# Side-chain swaps in a minibinder against an alphaproteobacterial metal-binding protein

The target is a metal-binding protein from Alphaproteobacteria.

Target sequence: MTYFKIFSLLALLLFSAPSHAGQGAEIKVFKSPYCSCCTAWSEHLRENGFDVSEIKRDDMEAVKRQLGVPQQLESCHTALIDGYVIEGHVPADDIKRLIKERPKGAKGLSVPGMPIGSPGMEQGNHKDKYTTIIFGPEGMGAFARH

Starting binder sequence: GMRDLPLPYFEFYLSKIPSAVKENPDDRELRRAFKKLDKIYRKMKRRGLKSLRDLSEEDQEAAERNLRIALRRGGIKYNQ

Every structure described here, and every gain, loss or lack of change in binding, is estimated by computation rather than measured.

## 1. D38W

The binder's Asp38, in its second helix, hydrogen-bonds to target Tyr34. The binder bearing D38W is predicted to fall far short of the starting design. It cannot be placed reliably on the target, perhaps because a bulky indole does not fit where a small carboxylate meets the tyrosine. The starting design remains the parent, the best design so far and the basis for further swaps.

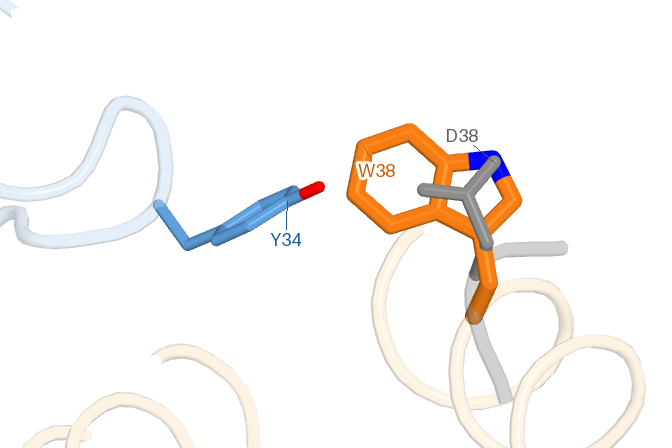
D38W beside target Tyr34, with the old side chain gray, the new one orange and the target blue. Each close-up shows one of several predicted models, with close polar atoms joined by dashes; the description keeps to bonds found in a majority of the models.

## 2. P6R/F12Y

Binder Pro6, in a loop, has no lasting target contact, while Phe12, in the first helix, rests against target Ser75, Cys76 and Met114. For predicted binding, P6R/F12Y is beneficial, and the variant becomes the parent. Arg6 reaches target Ile116, Tyr12 keeps Cys76 and Met114 but leaves Ser75, and binder Glu11 loses contact with target Cys35. Either the longer arginine or the more polar ring could account for the gain.

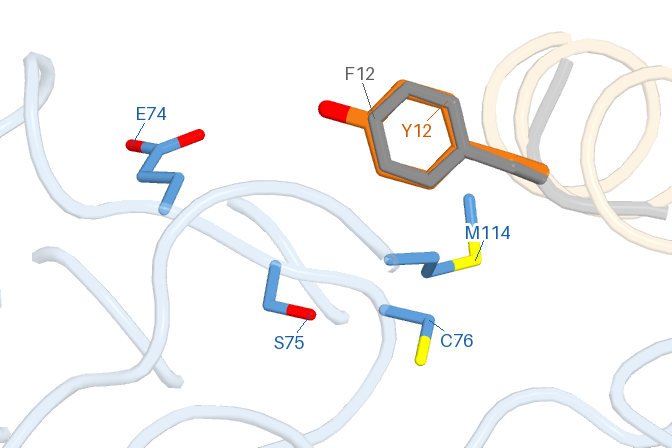
F12Y with target Glu74, Ser75, Cys76 and Met114.

## 3. E11H

Binder Glu11, in the first helix, lies against target Tyr34 and hydrogen-bonds to both the backbone and side chain of Ser36. Predicted affinity for the E11H variant goes down sharply. No dependable bound arrangement emerges, probably because the shorter, largely neutral histidine cannot reproduce the carboxylate's hydrogen bonds.

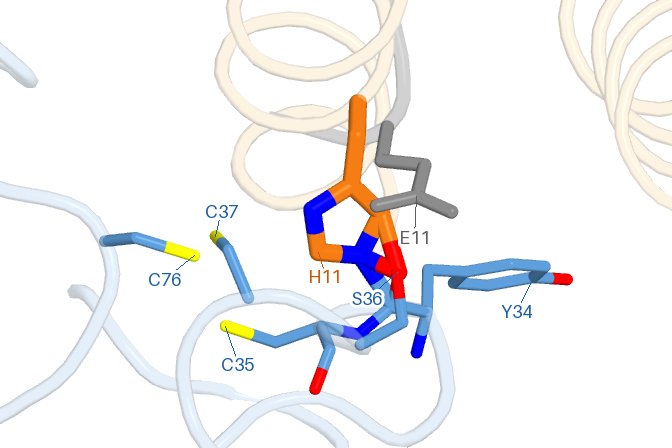
E11H with target Tyr34, Cys35, Ser36 and Cys37.

## 4. E11Y

Tyrosine now replaces the same glutamate, the partner of target Tyr34 and Ser36. The binder bearing E11Y greatly underperforms the parent in the predictions, and its placement is uncertain. Although tyrosine can hydrogen-bond, its rigid ring presumably holds the hydroxyl in an unsuitable place for Ser36.

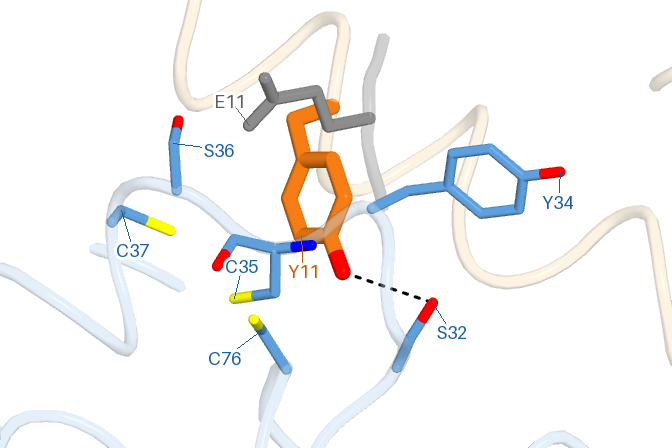
E11Y with target Ser32, Tyr34, Ser36 and neighbouring residues.

## 5. Y9P

Binder Tyr9, in the first helix, contacts target Met114 and Met121 and hydrogen-bonds to the Met114 backbone. As far as modelled binding goes, Y9P is detrimental. Pro9 only grazes Met114, although binder Glu11 regains target Cys35. The lost packing and hydrogen bond are likely causes, and proline may also disturb the helix.

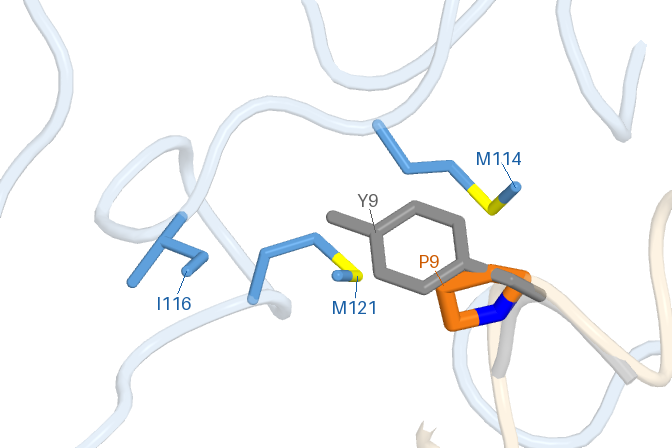
Y9P with target Met114, Ile116 and Met121.

## 6. R6V/E11K

In the parent, Arg6 leans on target Ile116, and Glu11 engages target Tyr34 and Ser36. Computed affinity for R6V/E11K drops steeply, with no well-defined complex. Lysine cannot accept the hydrogen bonds that glutamate does, which would fit the earlier Glu11 results, though the valine's share is unknown.

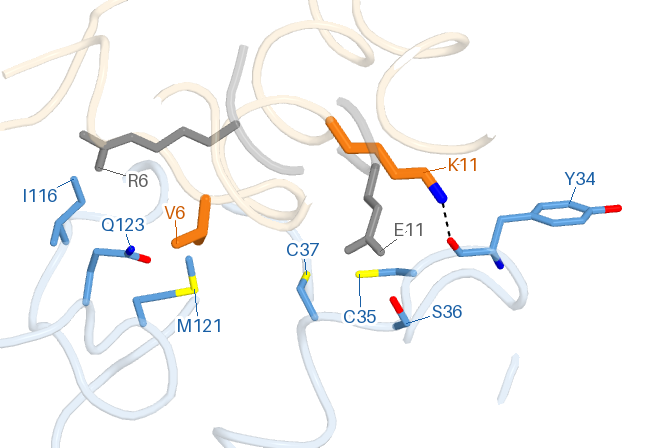
R6V/E11K with target Tyr34, Ser36, Ile116 and nearby residues.

## 7. F34E/K45R

In the binder's second helix, Phe34 sits against target Tyr34 and Lys45 brushes target Ser36. The binder bearing F34E/K45R is expected to underperform the parent. Glu34 makes no persistent contact, and Arg45 stays as marginal as the lysine. Loss of aromatic packing is a plausible cause, but the swaps are not tested separately.

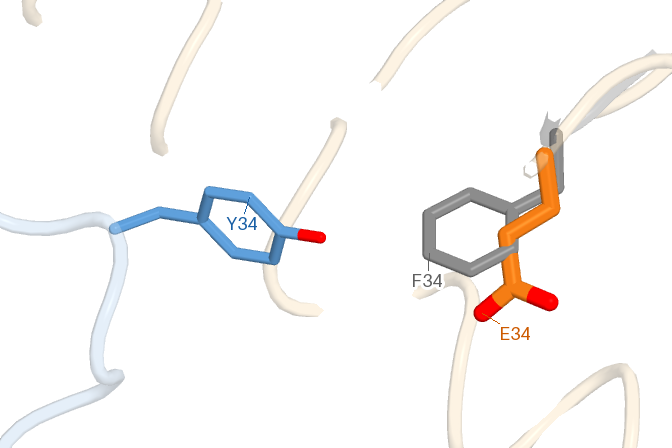
Binder swap F34E beside target Tyr34.

## 8. R6Q/F34V

Binder Arg6 and Phe34 touch target Ile116 and Tyr34, respectively. For predicted binding, R6Q/F34V is unfavorable. Gln6 only skims target Gln123, Val34 has no stable partner, and binder Asp38 loses its hydrogen bond to Tyr34. The phenyl ring may help hold that tyrosine in position, although either swap could contribute.

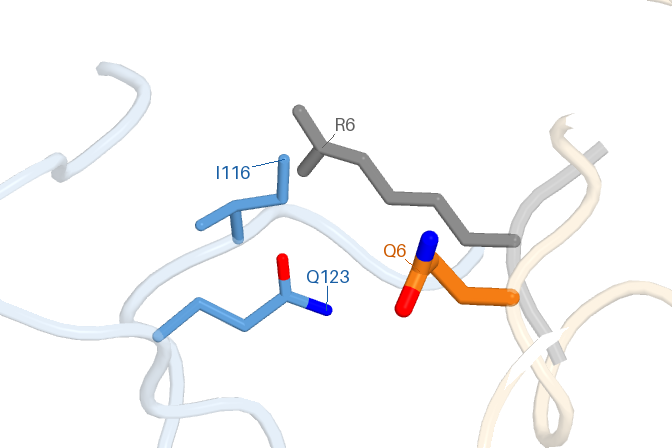
R6Q with target Ile116 and Gln123.

## 9. R6P/F34L

The same binder residues, partners of target Ile116 and Tyr34, become proline and leucine. Predicted affinity for R6P/F34L goes down. Pro6 holds no regular contact, and Leu34 scarcely reaches Tyr34. Hydrophobicity alone may not replace a flat ring, but the return to proline could also be responsible.

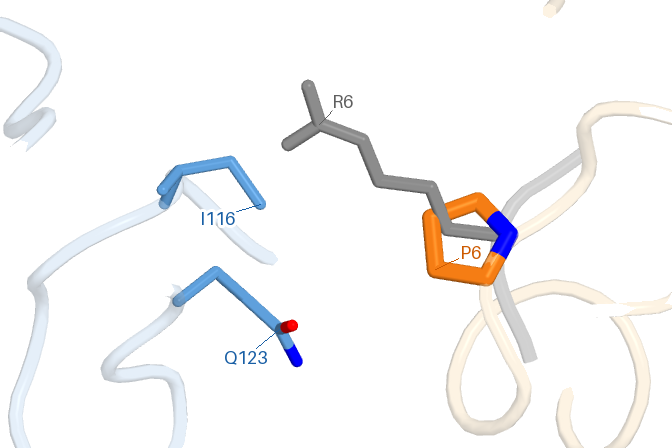
R6P with target Ile116 and Gln123.

## 10. Y9M

This swap removes the binder tyrosine that lies on target Met114 and Met121 and bonds to the Met114 backbone. The binder bearing Y9M is modelled as weaker than the parent. Met9 keeps the Met114 packing but neither the hydrogen bond nor Met121, while binder Glu11 regains target Cys35. Since methionine suits helices, the missing tyrosine contacts offer a common explanation for this result and Y9P.

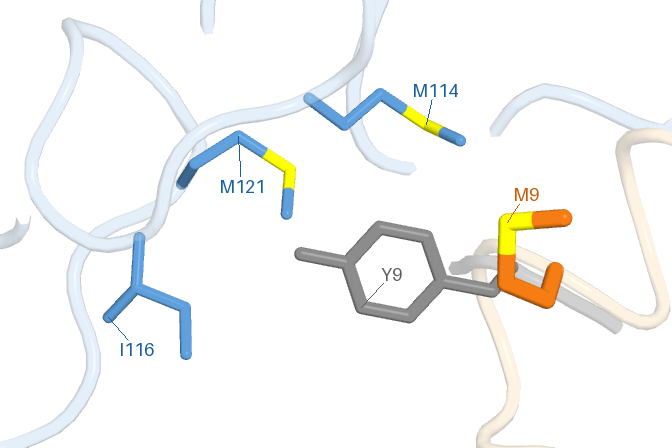
Y9M with target Met114, Ile116 and Met121.

## 11. Y12N/E23R

Binder Tyr12 contacts target Cys76 and Met114, whereas Glu23, farther along the first helix, has no consistent partner. In terms of computed binding, Y12N/E23R is beneficial, and both swaps pass into the parent. Asn12 retains only Met114, and Arg23 makes no lasting contact, so the contacts do not explain the gain. The charge reversal might suit the target's acidic Asp58 and Asp59 at longer range.

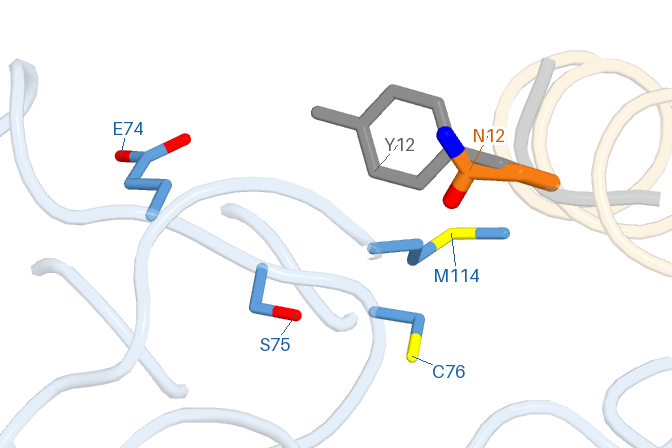
Y12N with target Glu74, Ser75, Cys76 and Met114.

## 12. P18L

Binder Pro18 lies within the first helix, against target Asp58. Predicted affinity for P18L goes up, making this variant the parent. Leu18 keeps Asp58 and adds target Pro33 and Tyr34. Binder Asn12 now meets target Cys76, and binder Ser19 trades its hydrogen bond to the Asp58 backbone for packing and a hydrogen bond with Asp59. Leucine probably covers more nonpolar surface, and removing proline may also steady the helix.

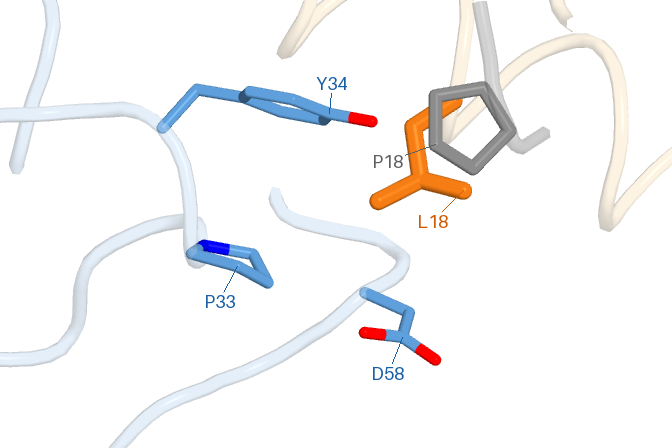
P18L with target Pro33, Tyr34 and Asp58.

## 13. E11W/F34K

Binder Glu11 and Phe34 both touch target Tyr34, and the glutamate also bonds to Ser36. The binder bearing E11W/F34K is predicted to perform far worse than the parent. No reliable complex results, plausibly because a polar anchor and an aromatic contact disappear together.

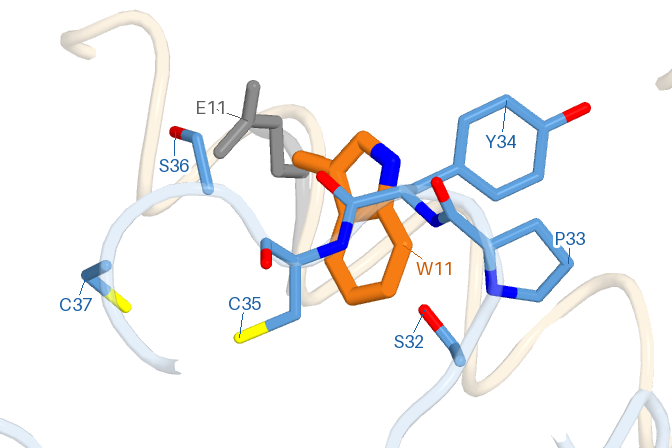
E11W, overlaid on the parent's pose, with target Pro33, Tyr34, Ser36 and their neighbours.

## 14. K22R/R23N

On the binder's first helix, Lys22 forms a salt bridge with target Asp58, and in the current parent Arg23 forms one with Asp59. For expected binding, K22R/R23N is roughly neutral, and the parent is kept. Arg22 preserves the bridge and packing at Asp58, while Asn23 hydrogen-bonds to Asp59. These aspartates appear to accept varied polar partners.

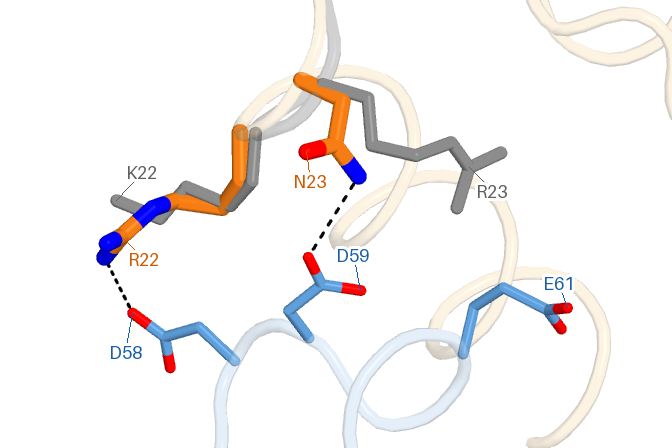
K22R/R23N with target Asp58, Asp59 and Glu61.

## 15. R6P/N12F

Binder Arg6 now touches target Ile116 and hydrogen-bonds to Gln123, while Asn12 contacts target Cys76 and Met114. Modelled affinity falls when R6P/N12F restores both starting residues. Pro6 only grazes Gln123, yet Phe12 adds target Ser75, and binder Lys16 gains salt bridges to target Glu61 and Glu74. Added contacts thus need not improve a prediction, and the cost could lie with either swap.

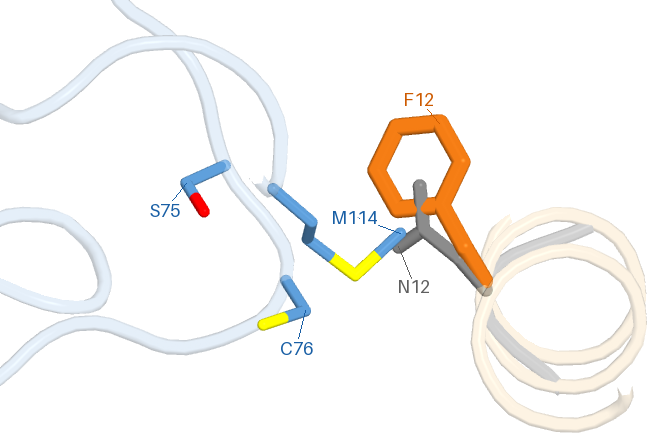
N12F with target Ser75, Cys76 and Met114.

## 16. R6L/K22R

These swaps alter binder Arg6, which meets target Ile116 and Gln123, and binder Lys22, which pairs with Asp58. The binder bearing R6L/K22R is predicted to perform like the parent and is not carried forward. Leu6 touches Ile116 and Gln123 only lightly, and Arg22 keeps the salt bridge. The hydrogen bond to Gln123 seems to contribute little.

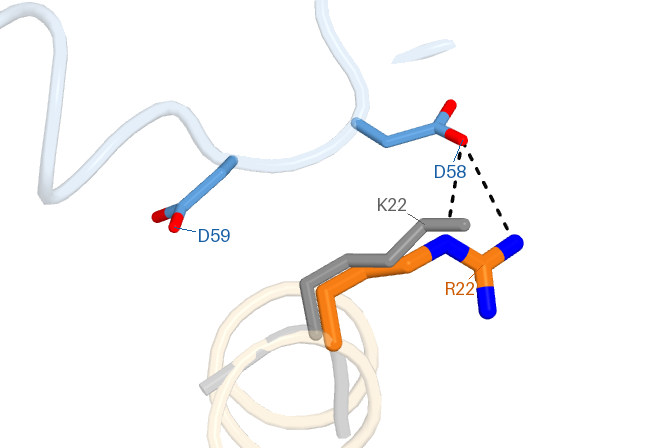
K22R with target Asp58 and Asp59.

## 17. E11P/L14A

Glu11 and Leu14, on the binder's first helix, both rest against target Tyr34, with Glu11 also bonded to Ser36. For predicted binding, E11P/L14A is severely detrimental, and the binder has no trustworthy position. Proline removes the carboxylate and may bend the helix, while alanine offers less packing surface. Their separate effects are unresolved.

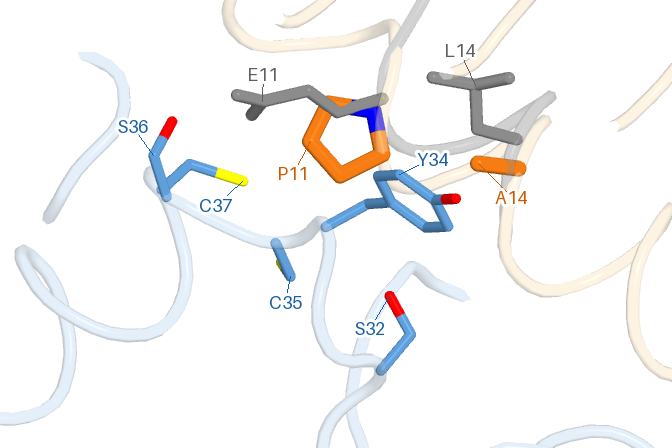
E11P/L14A, overlaid on the parent's pose, with target Tyr34, Cys35 and Ser36.

## 18. L18N

Binder Leu18 spans target Pro33, Tyr34 and Asp58. Computed affinity for L18N goes down. Asn18 keeps Tyr34 and hydrogen-bonds to the Asp58 backbone but leaves Pro33. Binder Ser19 loses a hydrogen bond to the backbone of target Glu61, and binder Lys22 loses its bridge to Asp58. As leucine surpasses both proline and asparagine, the site probably prefers a sizeable nonpolar residue suited to a helix.

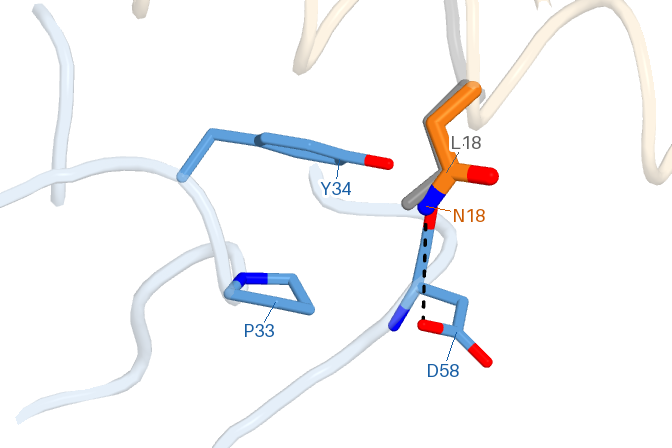
L18N with target Pro33, Tyr34 and Asp58.

## 19. R6L

Binder Arg6, the partner of target Ile116 and Gln123, is here replaced on its own. The binder bearing R6L is expected to perform about as well as the parent, which is retained. Leu6 merely brushes Ile116, suggesting that the arginine's charge and hydrogen bond are dispensable.

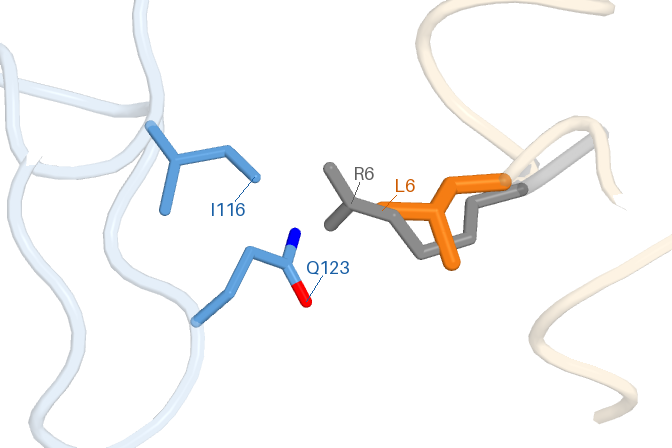
R6L with target Ile116 and Gln123.

## The resulting design and the target's preferences

The best design is the variant from trial 12. It carries P6R/F12N/P18L/E23R relative to the start and is predicted to bind far better, with a confidently modelled interface.

Final binder sequence: GMRDLRLPYFENYLSKILSAVKRNPDDRELRRAFKKLDKIYRKMKRRGLKSLRDLSEEDQEAAERNLRIALRRGGIKYNQ

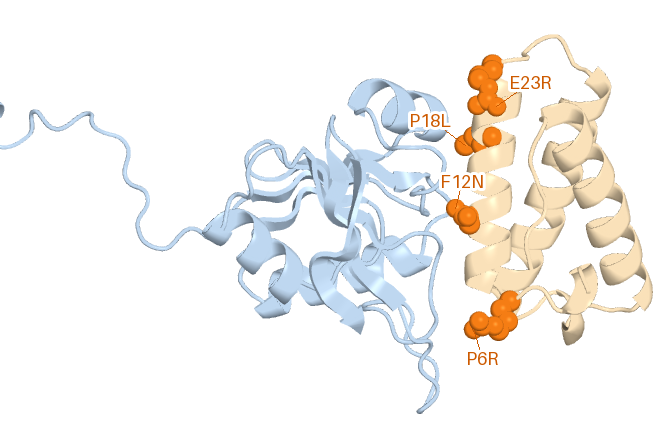
The final complex, with the target pale blue, the binder pale orange and side chains that differ from the start as orange spheres.

The predictions favor a binder that surrounds target Tyr34 and anchors itself at Ser36. On the binder, this means glutamate at position 11 for the Ser36 hydrogen bonds, a compact aspartate at 38 bonded to Tyr34, and nonpolar leucine at 18 covering Pro33 and Tyr34. Binder Phe34 and Leu14 complete this enclosure, although they are changed only alongside other residues. At the target's Met114 and Met121, binder Tyr9 is preferred, apparently for both its ring and its hydroxyl.

Other binder positions allow more freedom. Position 6 accepts arginine or leucine, and a basic residue at 22 with a basic or polar one at 23 suits target Asp58 and Asp59. Asparagine at 12 is supported only by paired swaps. The predictions weigh most heavily against replacing Glu11 or putting tryptophan at 38. They also disfavor losing Tyr9, placing proline or asparagine at 18, and every tested combination that removes Phe34 or restores Pro6.